# A nanobody against a HicA-family toxin

A phenylalanine projects from a strand near the N-terminus of the target, with lysines and a helix close by. The target is a HicA-family addiction module toxin from Candidatus Wolfebacteria, and the binder is a nanobody. All structures and effects here are computed predictions, unverified by experiment.

Target: MKKLFVNTKSTSSSELEHIARKCDFRVVQGKKHTKIETTDGVFITTVPRHAKIKREVAKEIVKRMNEHGAGIEYI

Starting nanobody: QVQLQESGGGLVQAGGSLRLSCAASGRISSDIVIGWFRQAPGTEREFVAAIHWEDGSTYYADSVKGRFTISIDKAKNTVYLQMNSLKPEDTAVYYCAALSGSVDIDDLDYWGQGTQVTVSS

Numbering runs sequentially along each chain and follows no antibody scheme. That phenylalanine is target F5. The binder's CDR3 runs beside it, making backbone hydrogen bonds along the target from K3 to S10, while CDR1 and CDR2 reach target K9, K52 and I75. Edits always name binder residues, and each mutant is built on the running best, initially the starting nanobody.

## The CDR loops around target N7 and S10

For binding to the target, D31T+S100G+S102P is predicted to be harmful. The mutant cannot be placed with confidence, so any explanation rests on the old contacts. Threonine cannot keep the salt bridge from D31 in CDR1 to target K52. In CDR3, glycine may loosen the loop, and proline lacks both the hydroxyl and the backbone NH of S102, which hydrogen-bonds to target T11 and E15.

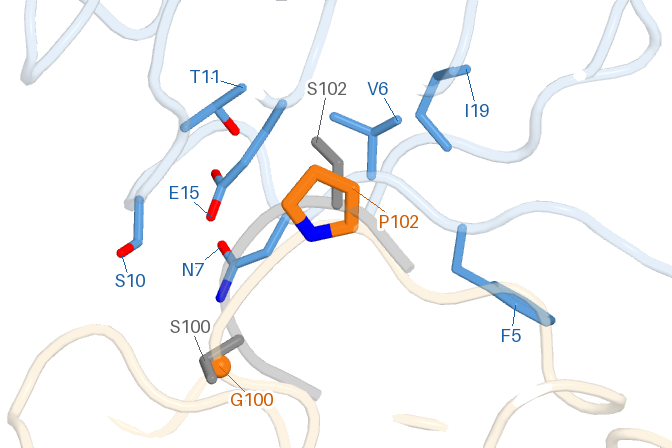
S102P and S100G near target N7, S10, T11 and E15, with old side chains gray, new ones orange and target residues blue. The close-ups each come from a single predicted structure, whose polar contacts are dashed; a bond that most other predictions lack is treated as absent in the text.

V33L+H52K+G101H is expected to make the binder bind worse. No reliable pose emerges. G101 hydrogen-bonds backbone to backbone with target N7 and S10, an approach that may leave little room for histidine. Leucine adds bulk by target F5, and lysine at CDR2 position 52 puts positive charge near target K9.

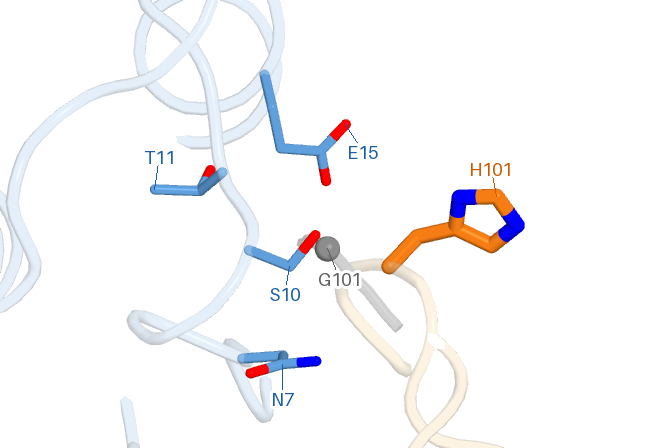
G101H beside target N7, S10, T11 and E15.

L99G+G101S+D104N likely gives a poorer binder than the running best. Its placement is uncertain, but the edits remove the leucine lying against target F5, add a side chain at 101 and neutralize the aspartate paired with target K22. Any of these could contribute.

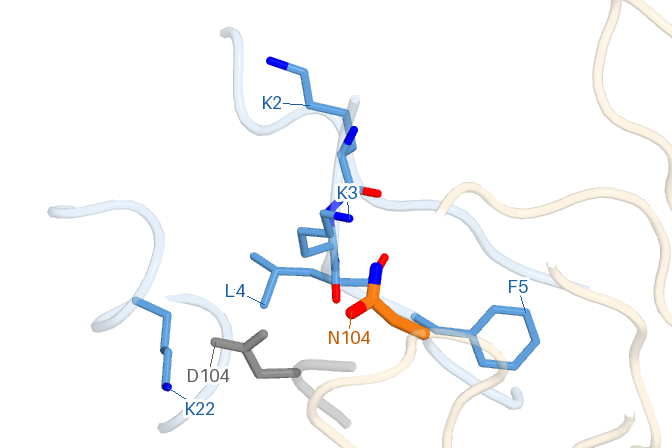
D104N, laid onto the earlier design's pose, near target K3, L4 and K22.

In silico, D31S+D55E+D106H should lower affinity. Again the pose is unresolved. Acids disappear from beside target K52 and K3, and the one that bridges target K9 and R55 grows longer. Losing negative charge plausibly hurts on so basic a surface.

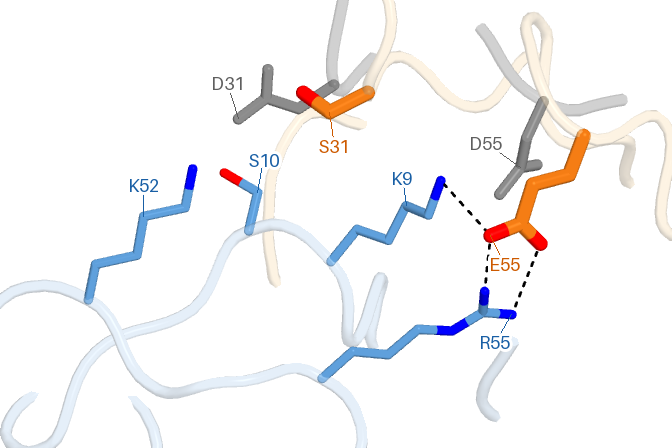
D31S and D55E among target K9, S10, K52 and R55.

## CDR3 against the target helix

With S102A+V103K+D107E, the running best is predicted to be outperformed. A102 gives up the serine's hydrogen bonds but still nestles against target V6, E15 and I19, a partly hydrophobic recess that may suit a methyl group. K103 keeps the backbone bond to target F5. The longer E107 retains the salt bridge to target K22 and gains a hydrogen bond to H18. The credit cannot be divided, and all three edits carry forward.

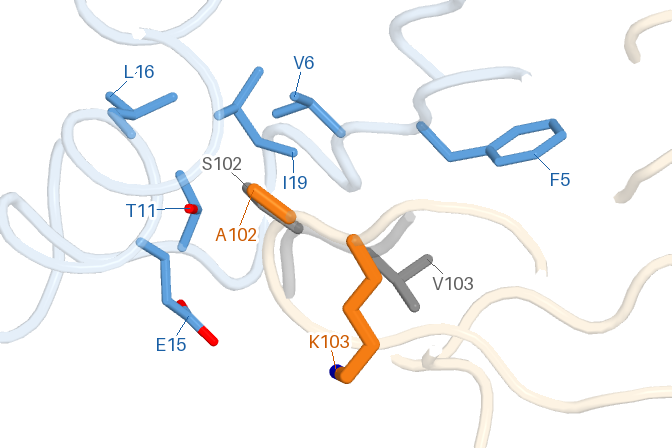
S102A and V103K near target F5, V6, E15 and I19.

V33A+S57R+D104E leaves the modelled binder about as sticky toward the target as before. A33 only grazes target N7 and I75, where valine rested firmly, and R57 brings a like charge close to target R55. E104 keeps the bridge to target K22 and trades contact with K2 for L4. Gains and losses may cancel, and the running best stays.

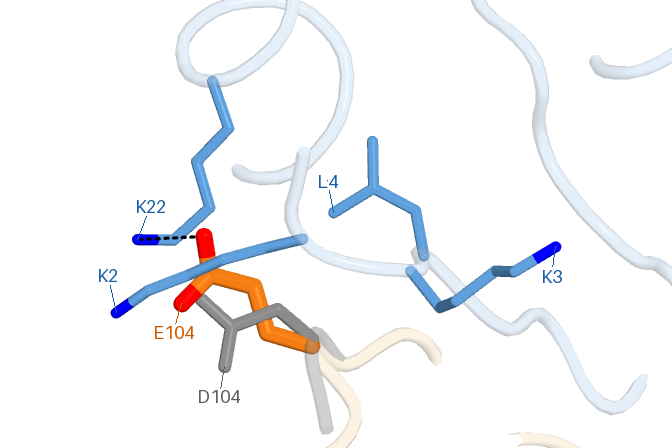
D104E beside target K2, K3, L4 and K22.

For binding, I32Y+H52Y+G101Y is computed to be very harmful. No dependable complex is found. I32 scarcely meets the target, but H52 touches target K9 and hydrogen-bonds to the backbone of I75, which tyrosine may not reproduce. A ring at 101 could also obstruct the backbone pairing.

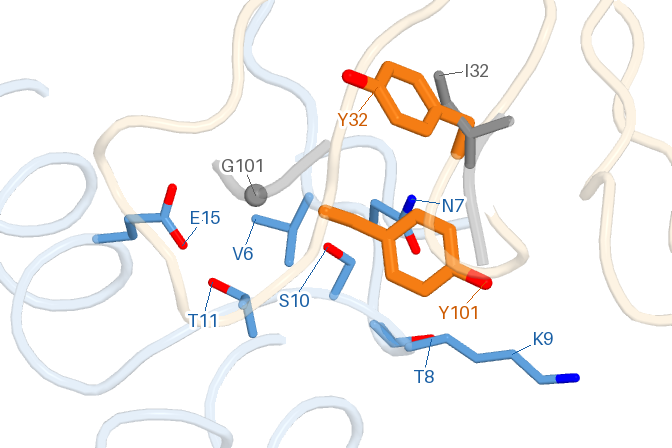
G101Y and I32Y, laid onto the earlier design's pose, near target N7, K9, S10 and E15.

I32A+A102F+K103V should make the binder bind far worse, by prediction. The pose is uncertain. Valine at 103 merely restores the starting residue, so suspicion falls on phenylalanine overfilling the recess by target V6 and I19, or on alanine leaving CDR1 less well supported.

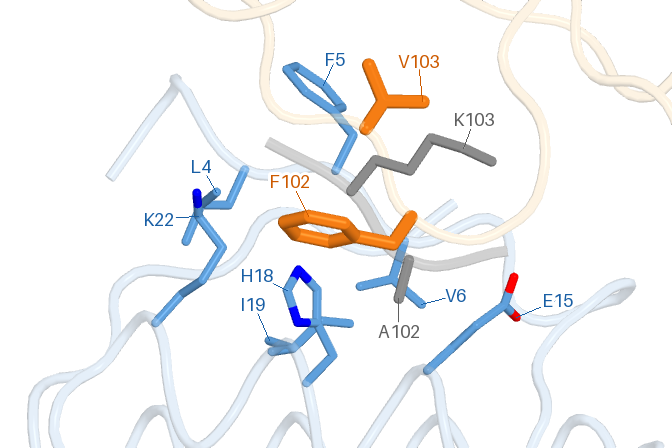
A102F and K103V near target F5, V6, E15 and I19.

## CDR2 and the target's lysines

E54S+Y59F+I105W is likely a poorer binder than the running best. S54 gains a hydrogen bond to target K9, F59 touches target E73 as well as I75, and W105 keeps its backbone bond to target K3 while lying against K3 and F5. Framework F37 loses contact with target F5, perhaps crowded out by tryptophan, but the contacts do not clearly explain the decline.

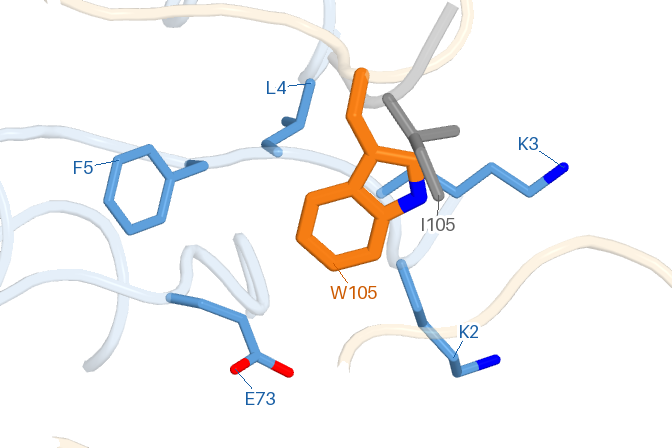
I105W among target K3, L4, F5 and E73.

In silico, D31G+D55G+G101Y should lower affinity sharply. The mutant finds no trustworthy placement. The glycines erase salt bridges to target K52, K9 and R55, and tyrosine again occupies the close approach to target S10.

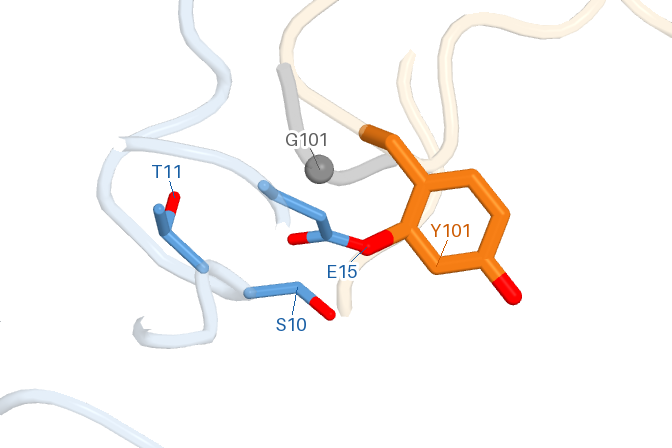
G101Y beside target S10, T11 and E15.

With E54D+L99I+D104E, the running best is expected to be outperformed. E54 had no steady partner, whereas the shorter D54 forms a salt bridge with target K9. I99 preserves the contact with target F5 and the backbone bond to N7, and E104 reaches target L4 while still bridging K22. Since D104E also appeared in a neutral mutant, the new bridge is an appealing, though unisolated, explanation. All three edits carry forward.

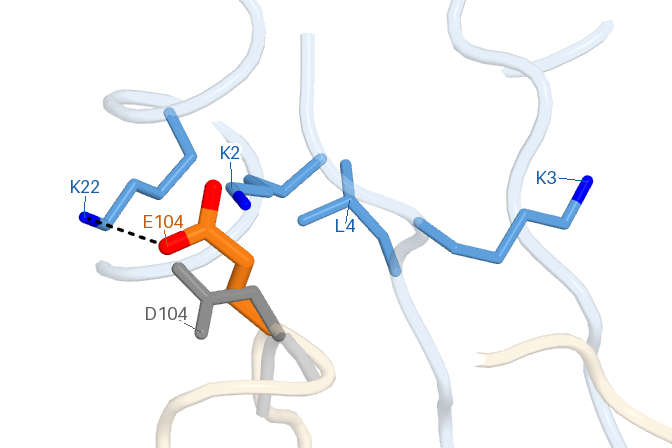
D104E near target K2, L4 and K22.

## The middle of CDR3 and its neighbours

G101D+K103R+I105V renders the modelled binder much less sticky toward the target. No convincing pose results. All three positions pair with the target's backbone. Aspartate at 101 adds bulk and a negative charge near target E15, while valine at 105 offers less surface to target F5.

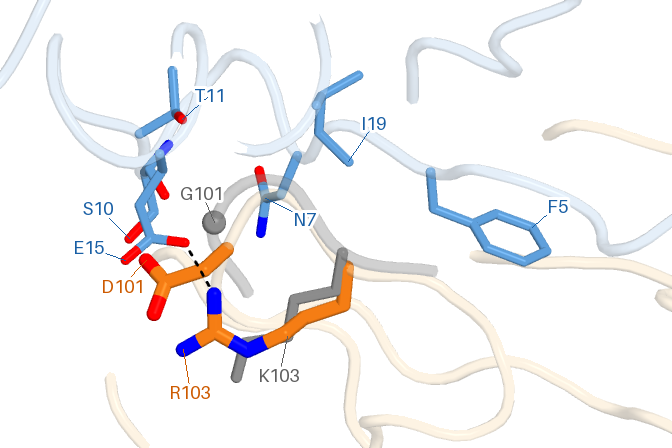
G101D and K103R near target F5, N7, S10 and E15.

For binding, D31Y+V33T+A102I is predicted to be strongly harmful. Y31 leans on target K52 but loses the salt bridge and the backbone bond to N7, although T33 now hydrogen-bonds to that asparagine. I102 touches the same target residues as alanine, yet G101 no longer pairs backbone to backbone with target S10, and I99 leaves F5. The larger side chain may be displacing the loop.

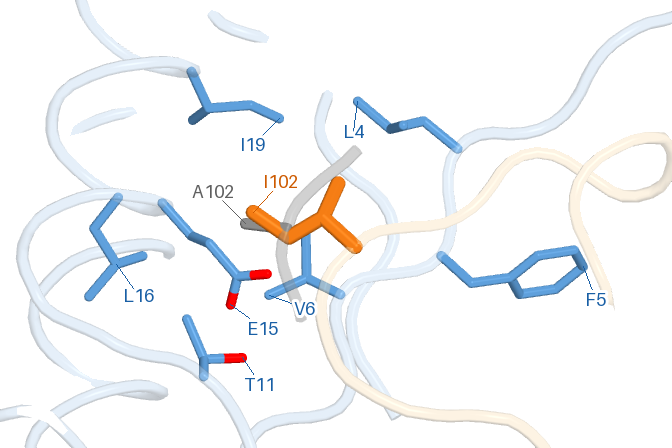
A102I among target V6, T11, E15 and I19.

Y59L+S100N+G101I is expected to make the binder bind much worse. Its position on the target is unresolved. Leucine cannot make the hydrogen bond that Y59 now forms with target R55. S100 only brushes the target, so branched isoleucine at 101 seems the likelier problem in CDR3.

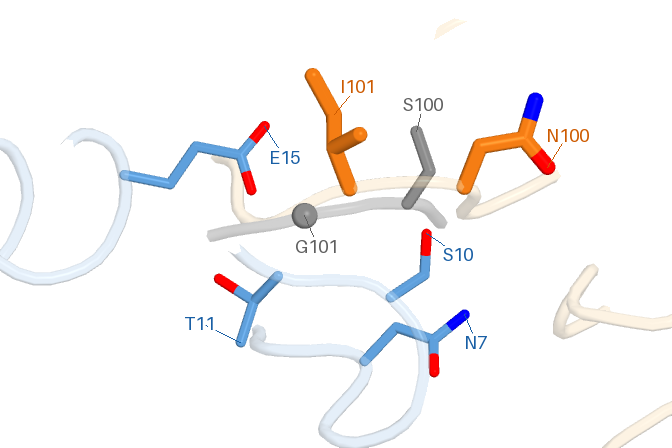
G101I and S100N beside target N7, S10, T11 and E15.

Y59I+A102G+K103R is likely a far poorer binder than the running best. R103 gains a salt bridge to target E15, but G102 makes only glancing contact with the recess that alanine filled. I59 still touches target I75 and loses the bond to R55. Together with the phenylalanine and isoleucine mutants, this suggests that 102 needs a small side chain rather than none.

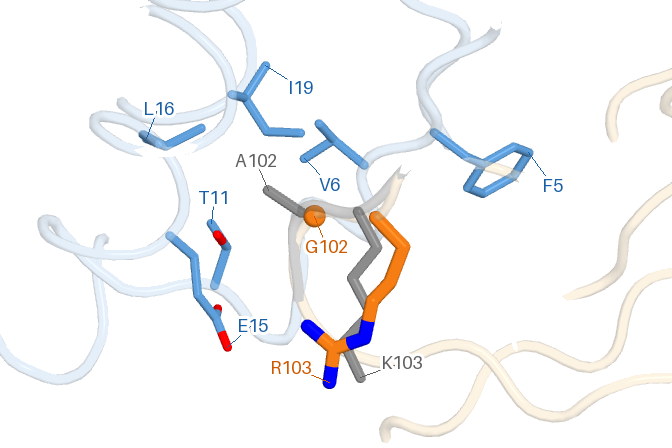
A102G and K103R near target F5, V6, E15 and I19.

## The charged rim and the target's C-terminus

In silico, D31T+E104W+D106N should lower affinity greatly. T31 keeps the backbone bond to target N7, W104 still lies against target K2 and L4, and N106 hardly reaches K2. The salt bridges from these positions to target K52, K22 and K2 all vanish, suggesting that surface contact cannot substitute for charge pairing here.

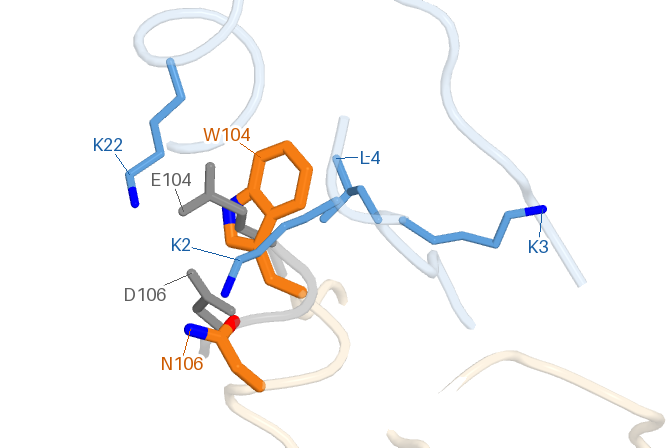
E104W and D106N beside target K2, K3, L4 and K22.

Against D54Q+Y59G+G101V, the running best is predicted to remain the better binder by far. Q54 lets go of target K9, and G59 loses the bond to target R55 and most contact with I75. V101 touches target E15 but forfeits the backbone bonds to N7 and S10, consistent with a side chain pushing the loop away.

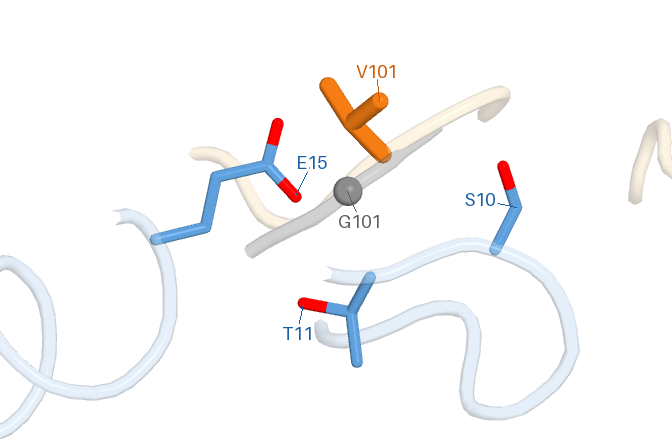
G101V beside target S10, T11 and E15.

Y59F+I99W+G101V renders the binder far less sticky toward the target in the model. No pose is credible. Phenylalanine lacks the hydroxyl for target R55, tryptophan may crowd target F5, and valine again replaces the glycine facing target N7 and S10.

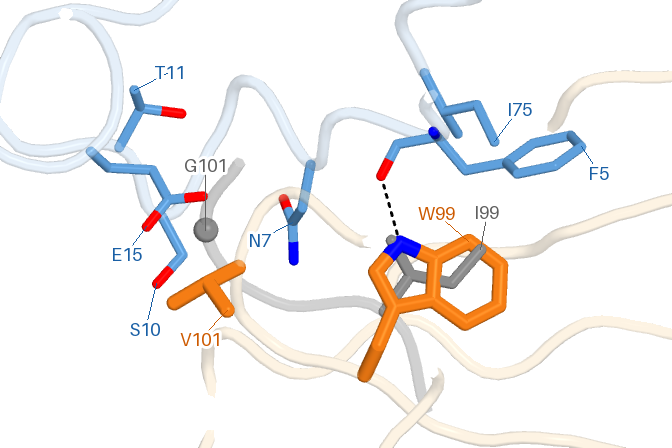
G101V and I99W near target F5, N7, S10 and I75.

## The assembled interface

The overall best carries E54D+L99I+S102A+V103K+D104E+D107E. It is predicted to bind far better than the starting nanobody, and its modelled interface is moderately confident.

Final nanobody: QVQLQESGGGLVQAGGSLRLSCAASGRISSDIVIGWFRQAPGTEREFVAAIHWDDGSTYYADSVKGRFTISIDKAKNTVYLQMNSLKPEDTAVYYCAAISGAKEIDELDYWGQGTQVTVSS

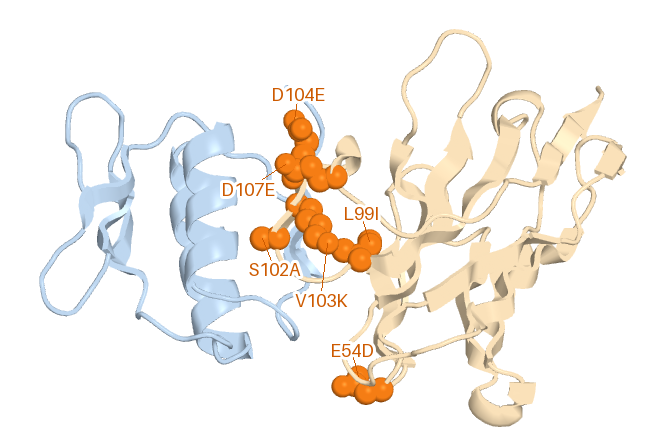
The whole final complex, with the target pale blue, the binder pale orange and side chains that differ from the start as orange spheres.

## What the target wants

The predictions favor a CDR3 that lies close along the target's strand, with binder positions 99, 101, 103 and 105 making backbone hydrogen bonds. Glycine is preferred at 101: every mutant replacing it fares worse, though always alongside other edits. Alanine suits 102, against target V6, E15 and I19. Medium aliphatic side chains at 99 and 105 join framework F37 and F47 around target F5.

Around this core, the predictions favor acids facing the target's lysines: D31 for K52, D54 and D55 for K9, E104 and E107 for K22, and D106 for K2. Binder H52 and Y59 cover target I75 while also supplying hydrogen bonds.

The changes to avoid, on this computed evidence, are any side chain at 101, bulk, proline or glycine at 102, tryptophan at 99 or 105, replacement of Y59, and loss of the acids that pair with the target's lysines.